# An antibody Fv against a Ner winged helix-turn-helix domain

An arginine projects from a short loop of the target, flanked by a tyrosine on one side and by a histidine and a tryptophan on the other. The target is a Ner winged helix-turn-helix DNA-binding domain-containing protein from Pseudomonadota, and the binder is an antibody Fv modelled against this loop and the neighboring helices. Structures and effects on binding are computed, not measured, with each effect reflecting a prediction model's assessment of the interface.

Target sequence: MTMKQDWHRADIIAAIKKSGSSLAALSRENGLSSSTLANALYRHWPKGEQIIAAKIKTPAKEIWPSRYGE

Starting Fv: VH: EVQLVQSGAEVKKPGESLKISCKGSGYNFANVIIGWVRQMPGKGLEWMGDILPADSFITYSEKFKVQVTISADKSISTAYLQWSSLKASDTAMYYCARNAVGPSGDDENYLEYWGQGTLVTVSS VL: DIVMTQTPLSLSVTPGQPASISCRSSQSLLDKYYPDELHWYLQKPGQSPQLLIYKASNRASGVPDRFSGSGSGTDFTLKISRVEAEDVGVYYCSQTYEIPPTFGQGTKVEIK

Structure prediction before any mutation:
């Protein structure tokens, strides 16, 4: 079995910014408080992971392989 | 074996401060989210917030975020819930609870282990 | 916030008979790639809550197989195939699909 590494939190934040937003702004755009979406960087949270994945156009399982193991 | 042991019952007056504790053992305390749940007398359960101790990453329920402070001391495997000024409406049972960890070491969001509870009574 | 609504709020059961508790969420908990984030807890009299069922249908360690969970999306059910005296207490459903996690108002199960 081969395990890929999760993206570093800094790389996730950078990808969001390159997509024209910020973690706080993306959180608010999705009806969450400004700080709520940051939880996806610290814990397995499917809703938050899907929000980020959609924004940076990268499947959540590629961003966080450790969270989507089988 | 995972255990969460909370500090003892408290009887306080309005305006007093209070800090209650939850000591975790039997797992790597720093690496697993631990949180607080309130149960008012005769009522249901309310999530208050939690902390990932390794990162000191704290998430509050909007209802509680200006009323309490959540913290942890990794060196003694202890999480804390504190009030700077108690109100009678803070009378409740307070549980700490630890998030589950999946078979691969993944974080899960359901609450697998619970402390015994700390009864806080605030009477005027 | 997602509101979790339990029915009934109270249930009196003859020992050995089945019991069923419904839990509805104010929005779908369905995730495209991940099981529903819906869990059940039991709080026996004078005790802390304990996990019974996680992710809709998975029994926690040590939970008897007379407990089963089912449902998806907005409608979930906890069933006890044969209620025993030790099953009395308050049952809570909880969602962890959205932050903040929220609980149903509880269903008190007692023996008649």

Numbering is sequential along each chain and follows no antibody scheme. In the starting model, the loop arginine, target R43, forms a salt bridge with heavy-chain D50 and rests against heavy-chain I33. Heavy-chain L52, D55 and F57 gather around target Y42, while the light chain covers target H44 through K47. Each design makes one substitution in the incumbent, the best design so far, and is compared with it.

## CDR-L1 and the heavy-chain loops around target Y42

Light-chain D31Y is predicted to destabilize the complex. The original aspartate, in CDR-L1, only grazes target P46 and Q50. The variant cannot be placed reliably on the target, so the tyrosine's contacts are unknown, although its ring may be too bulky here. The starting Fv remains the incumbent.

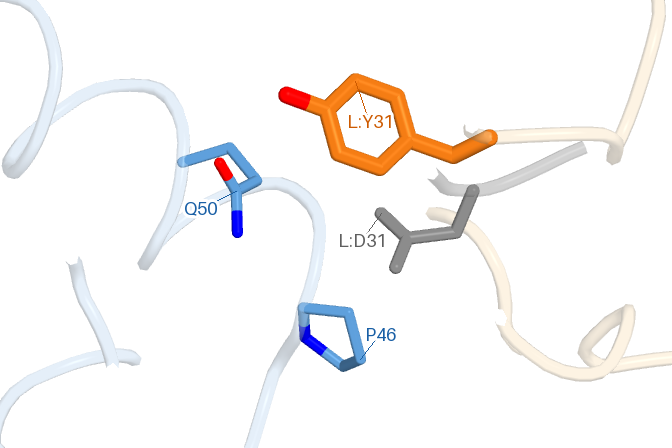
Light-chain D31Y is laid onto the earlier design's pose near target P46 and Q50, with the old side chain gray, the new one orange and target residues blue. The close-ups each come from a single predicted structure, whose polar contacts are dashed; the discussion ignores those that don't recur across predictions.

With heavy-chain F57V, predicted affinity decreases. The CDR-H2 phenylalanine lies across target A38, N39 and Y42 on a helix. The valine design yields no dependable pose, but a short, branched side chain probably cannot cover the same surface. Phenylalanine is retained.

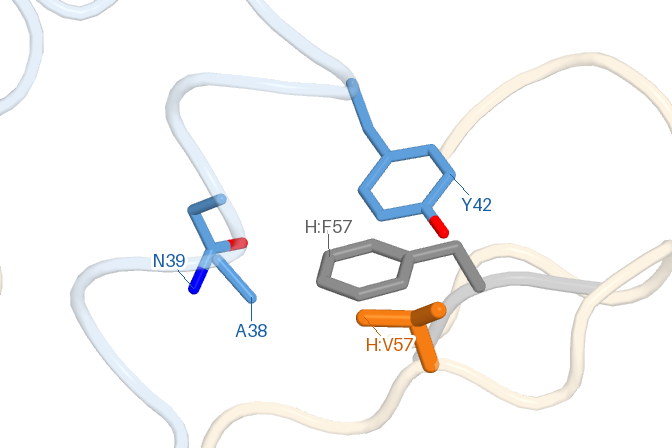
Heavy-chain F57V is shown with target A38, N39 and Y42.

Heavy-chain D107K is computed to be favorable, and this design becomes the incumbent. Aspartate and lysine at this CDR-H3 position both make only marginal contact with target Y42 and H44, so the contacts do not explain the gain.

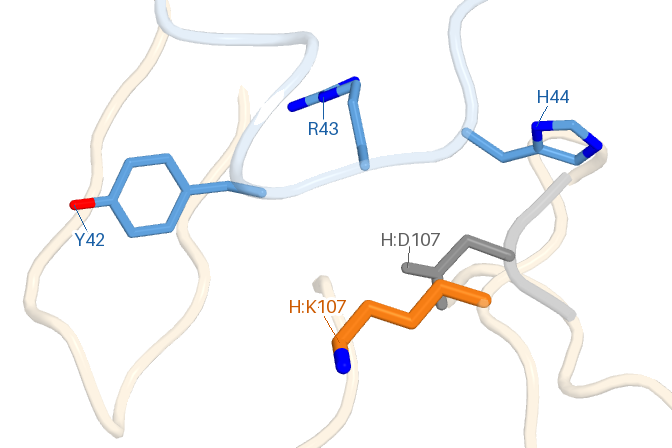
Heavy-chain D107K appears beside target Y42, R43 and H44.

## Charged contacts and the helical surfaces

Predicted affinity is lower for heavy-chain D55N, which is not kept. The CDR-H2 aspartate forms a salt bridge with target R9 and sits against target Y42, whereas asparagine loses the bridge and scarcely reaches the tyrosine. Elsewhere, light-chain D31 settles against target P46, and light-chain Y34 loses a hydrogen bond to target H44. Because the amide is nearly the same size as the carboxylate, the missing charge is the likely cause.

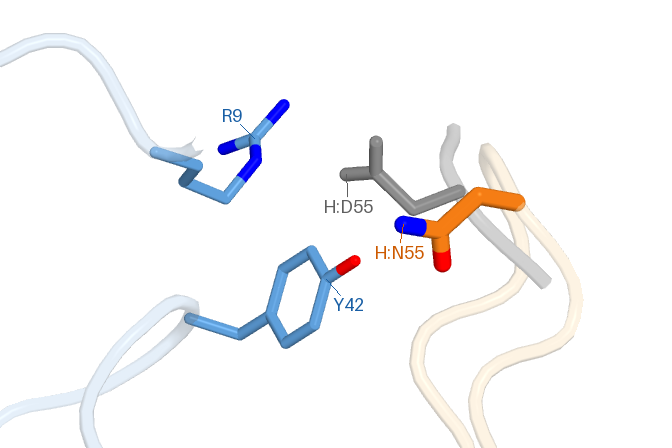
Heavy-chain D55N is shown with target R9 and Y42.

Light-chain E98Y is computed to be unfavorable. The CDR-L3 glutamate both lies along target K47 and pairs with its charge. Tyrosine preserves the packing but not the salt bridge, suggesting that surface contact with this lysine does not make up for the ion pair. The incumbent is unchanged.

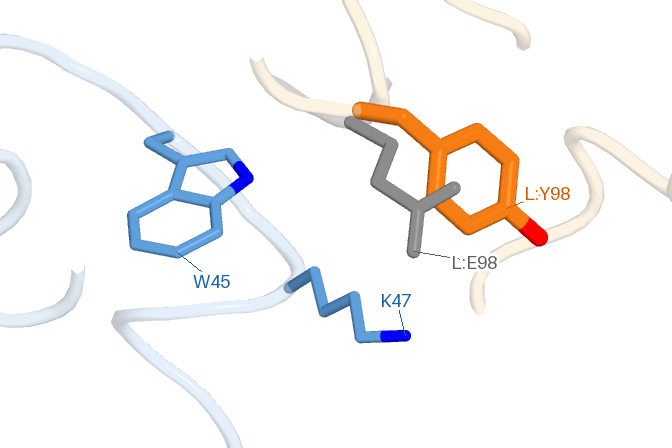
Light-chain E98Y appears with target W45 and K47.

Heavy-chain F57V, now in the background carrying heavy-chain K107, is predicted to destabilize the complex. The ring spanning target A38, N39 and Y42 is removed, and the placement of the variant is again uncertain. The CDR-H3 substitution does not appear to make the phenylalanine dispensable, and the incumbent stands.

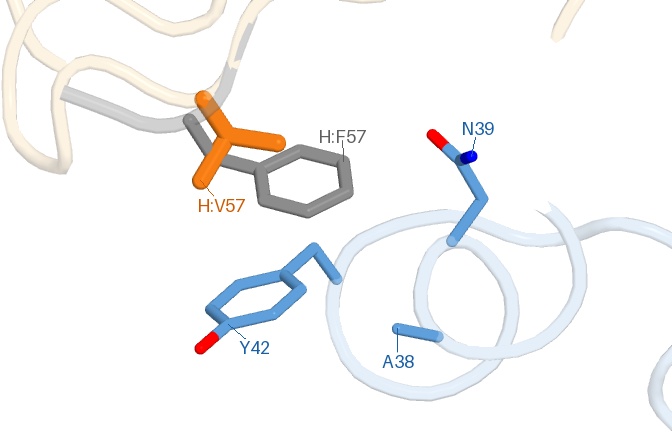
Target A38, N39 and Y42 are drawn around heavy-chain F57V.

With light-chain D31L, predicted affinity increases, and the leucine is carried forward. In the incumbent, the aspartate merely brushes target Q50, while leucine nestles against target P46 and K47. The proline ring and the methylene groups of lysine offer a nonpolar surface that plausibly suits an aliphatic side chain. The gain comes despite lost packing between light-chain Y97 and target P46, and between light-chain E98 and target K47.

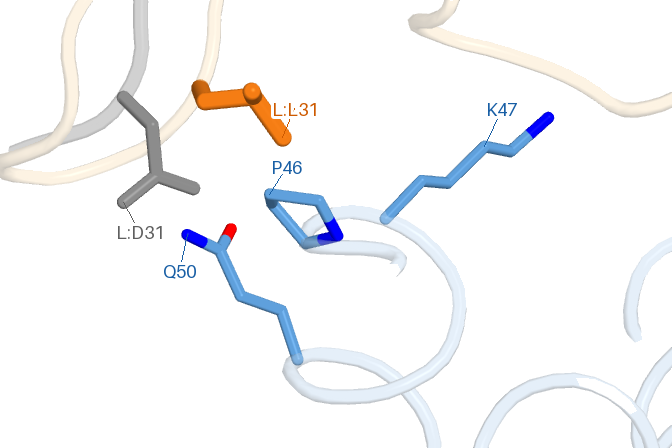
Light-chain D31L is shown with target P46, K47 and Q50.

For heavy-chain F57E, predicted affinity is far lower, and the substitution is discarded. The aromatic contact with target A38, N39 and Y42 is given up, and no reliable pose emerges to show what replaces it. Glutamate probably adds a desolvation cost to the loss of the ring, since none of these target residues offers a positive charge.

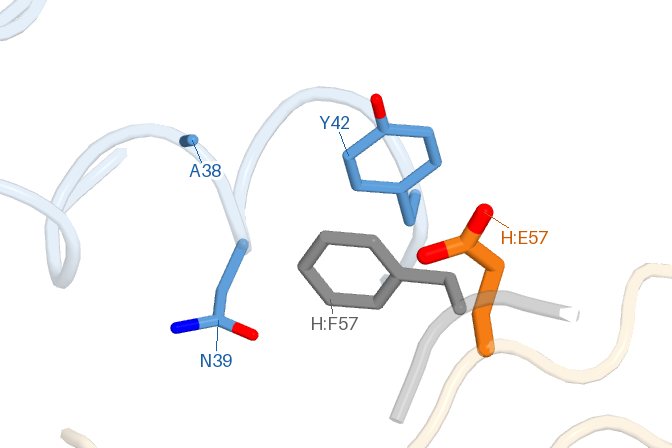
Heavy-chain F57E appears beside target A38, N39 and Y42.

## The target R43 loop and its surroundings

Heavy-chain N109Y leaves predicted affinity about the same. The CDR-H3 asparagine hydrogen-bonds to the backbone of target H44, whereas tyrosine hydrogen-bonds to target R43 and leans against it. The old and new interactions appear to be of similar value, and the incumbent keeps its asparagine.

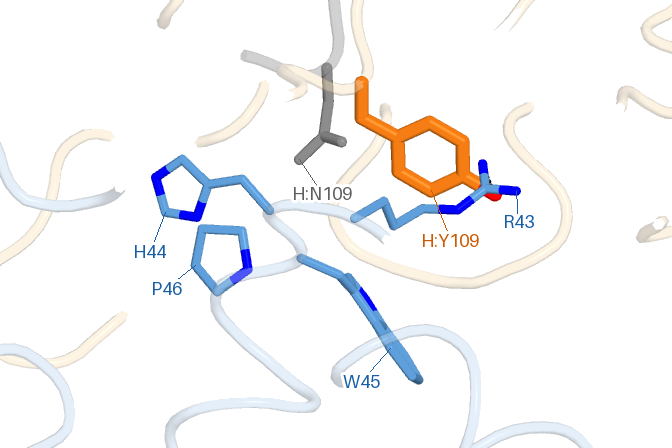
Heavy-chain N109Y is shown with target R43, H44, W45 and P46.

Heavy-chain D50I is predicted to destabilize the complex severely. The CDR-H2 aspartate is the salt-bridge partner of target R43, and the isoleucine design cannot be positioned with confidence. A nonpolar side chain here would likely leave the arginine in the interface without its countercharge. Aspartate is retained.

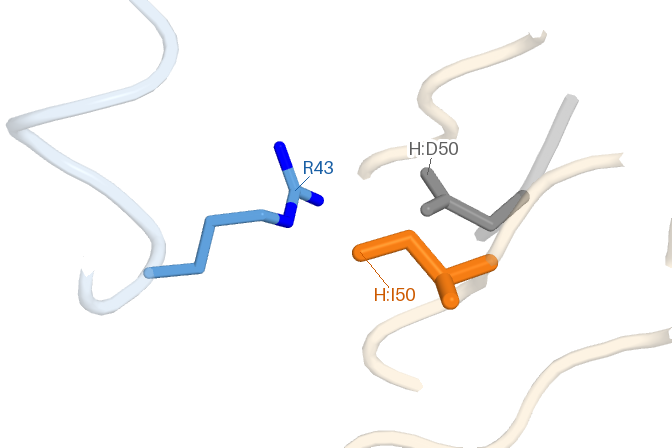
Heavy-chain D50I appears with target R43.

Heavy-chain D106Y is predicted to stabilize the complex, giving a new incumbent. The CDR-H3 aspartate contacts target R67 without forming a salt bridge, while tyrosine keeps that contact and extends to target H44 and S66. Nearby, heavy-chain S104 gains a hydrogen bond to the backbone of target S66, and heavy-chain P103 meets target E70. The ring may help by spanning the space between the target's loop and its C-terminal segment.

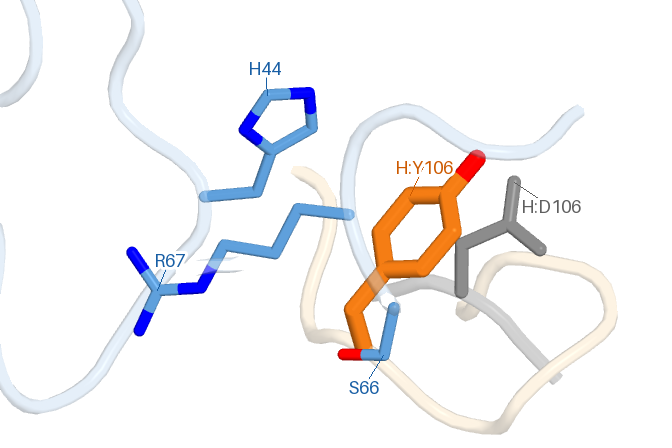
Heavy-chain D106Y is shown with target H44, S66 and R67, with the old binder laid onto the new pose.

Predicted affinity decreases with light-chain E37W, so the glutamate stays. Both side chains at this CDR-L1 position rest against target P46, and the larger indole finds no new partner. Meanwhile, light-chain Y34 loses its hydrogen bond and packing with target H44, and heavy-chain P103 parts from target E70. The added bulk seems to disturb neighboring contacts.

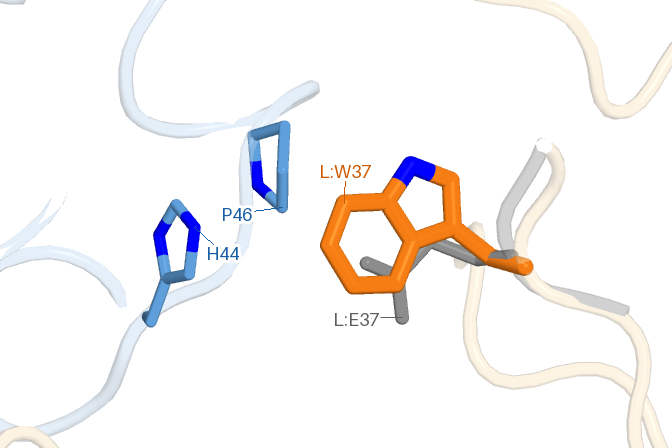
Light-chain E37W appears beside target H44 and P46.

## Side-chain packing along target A38 to Q50

Predicted affinity is higher with heavy-chain K107I, which joins the incumbent. In the preceding model, the lysine lies against target R43 and shares a backbone-to-backbone hydrogen bond with target H44. Isoleucine keeps both interactions, while heavy-chain P103 loses touch with target E70, so the contacts alone do not account for the gain. One possibility is that isoleucine supplies nonpolar packing without placing a positive charge beside the arginine.

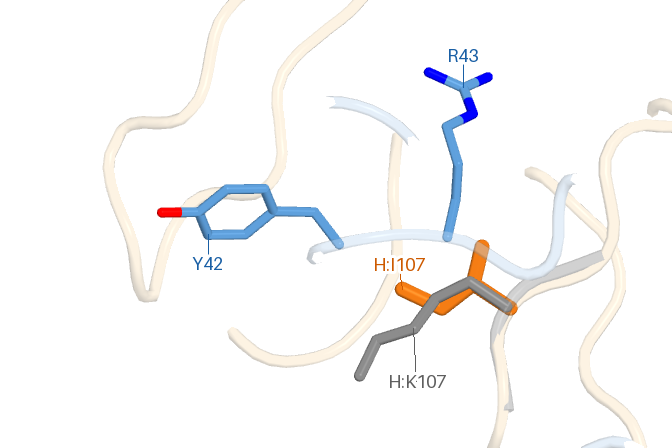
Heavy-chain K107I is shown with target Y42 and R43.

Heavy-chain I107A is computed to be unfavorable, and isoleucine is retained. Alanine gives up the packing against target R43 and the backbone hydrogen bond to target H44, which it now only skims. Heavy-chain N109 also loses a hydrogen bond to target R43. Although alanine has the same backbone groups, a larger side chain may be needed to hold CDR-H3 where those bonds can form.

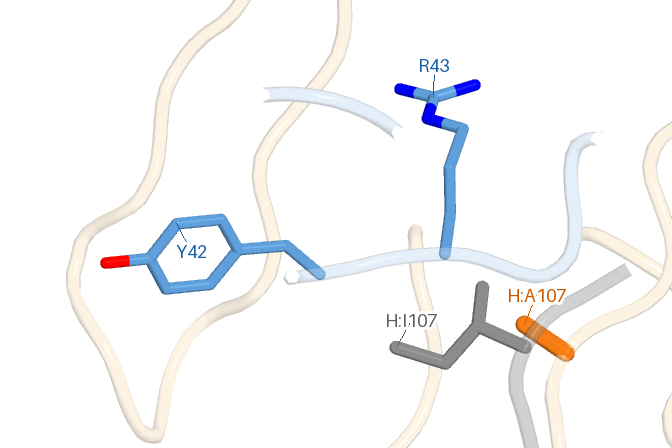
Target Y42 and R43 are drawn beside heavy-chain I107A.

With light-chain L31Y, predicted affinity decreases, leaving the incumbent in place. Leucine contacts target P46 and K47, whereas tyrosine lies against target Q50. The backbone of light-chain K32 loses its hydrogen bond to that glutamine, and light-chain Y34 loses both its hydrogen bond and its packing with target H44. Tyrosine thus ranks below both aspartate and leucine here, suggesting that fit matters more than added surface.

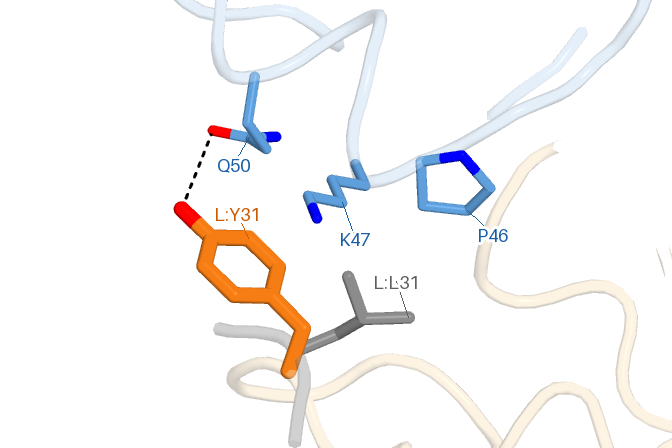
Light-chain L31Y appears with target P46, K47 and Q50.

Heavy-chain F57L is predicted to destabilize the complex and is not kept. Leucine still reaches target Y42 but loses the phenylalanine's contacts with target A38 and N39. Taken with the valine and glutamate designs, this suggests that the helix calls for a broad, flat ring and that hydrophobicity alone is insufficient.

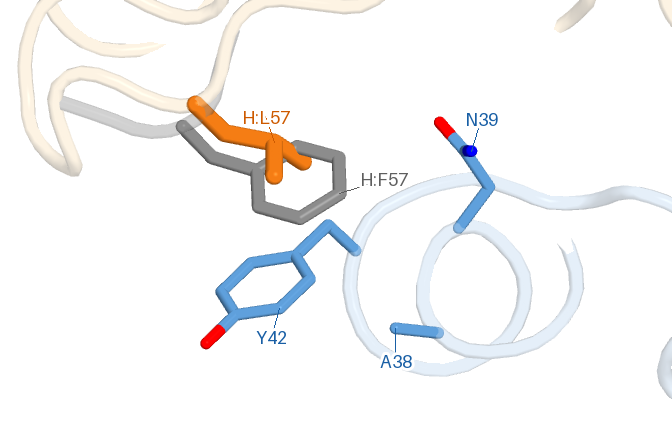
Heavy-chain F57L is shown with target A38, N39 and Y42.

## The whole interface

The best design overall carries heavy-chain D106Y, heavy-chain D107I (by way of lysine) and light-chain D31L. Its predicted affinity is far higher than that of the starting Fv, and its interface is modelled with confidence.

Final Fv: VH: EVQLVQSGAEVKKPGESLKISCKGSGYNFANVIIGWVRQMPGKGLEWMGDILPADSFITYSEKFKVQVTISADKSISTAYLQWSSLKASDTAMYYCARNAVGPSGYIENYLEYWGQGTLVTVSS VL: DIVMTQTPLSLSVTPGQPASISCRSSQSLLLKYYPDELHWYLQKPGQSPQLLIYKASNRASGVPDRFSGSGSGTDFTLKISRVEAEDVGVYYCSQTYEIPPTFGQGTKVEIK

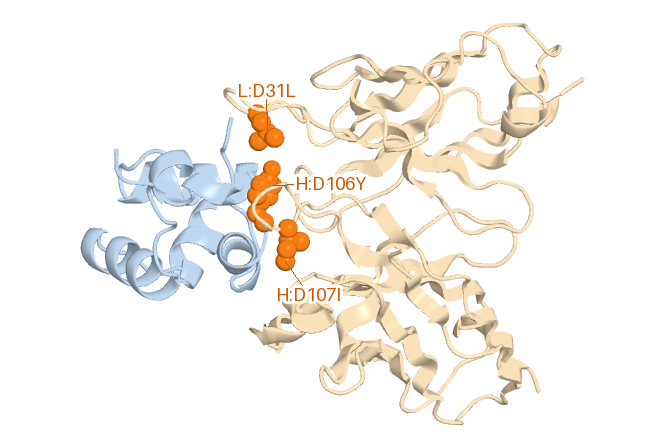
The whole final complex is shown with the target pale blue, the binder pale orange and the side chains that differ from the start as orange spheres.

The predictions favor acidic side chains where they pair directly with the target's basic residues: heavy-chain D50 with target R43, heavy-chain D55 with target R9, and light-chain E98 with target K47. Among the substitutions at these positions, heavy-chain D50I carries the largest computed penalty. Aspartates that form no salt bridge, at heavy-chain 106 and 107 and light-chain 31, rank below uncharged residues that fit the local surface.

For packing, the predictions favor aromatic rings at heavy-chain 57, across target A38, N39 and Y42, and at heavy-chain 106, against target H44, S66 and R67. Medium-sized aliphatic side chains are preferred at heavy-chain 107, beside target R43, and at light-chain 31, against target P46 and K47. The predictions argue against removing the paired acids, putting smaller or acidic residues at heavy-chain 57, and trimming heavy-chain 107 to alanine. They also disfavor bulky aromatics at light-chain 31 and 37, which can cost light-chain Y34 its hold on target H44.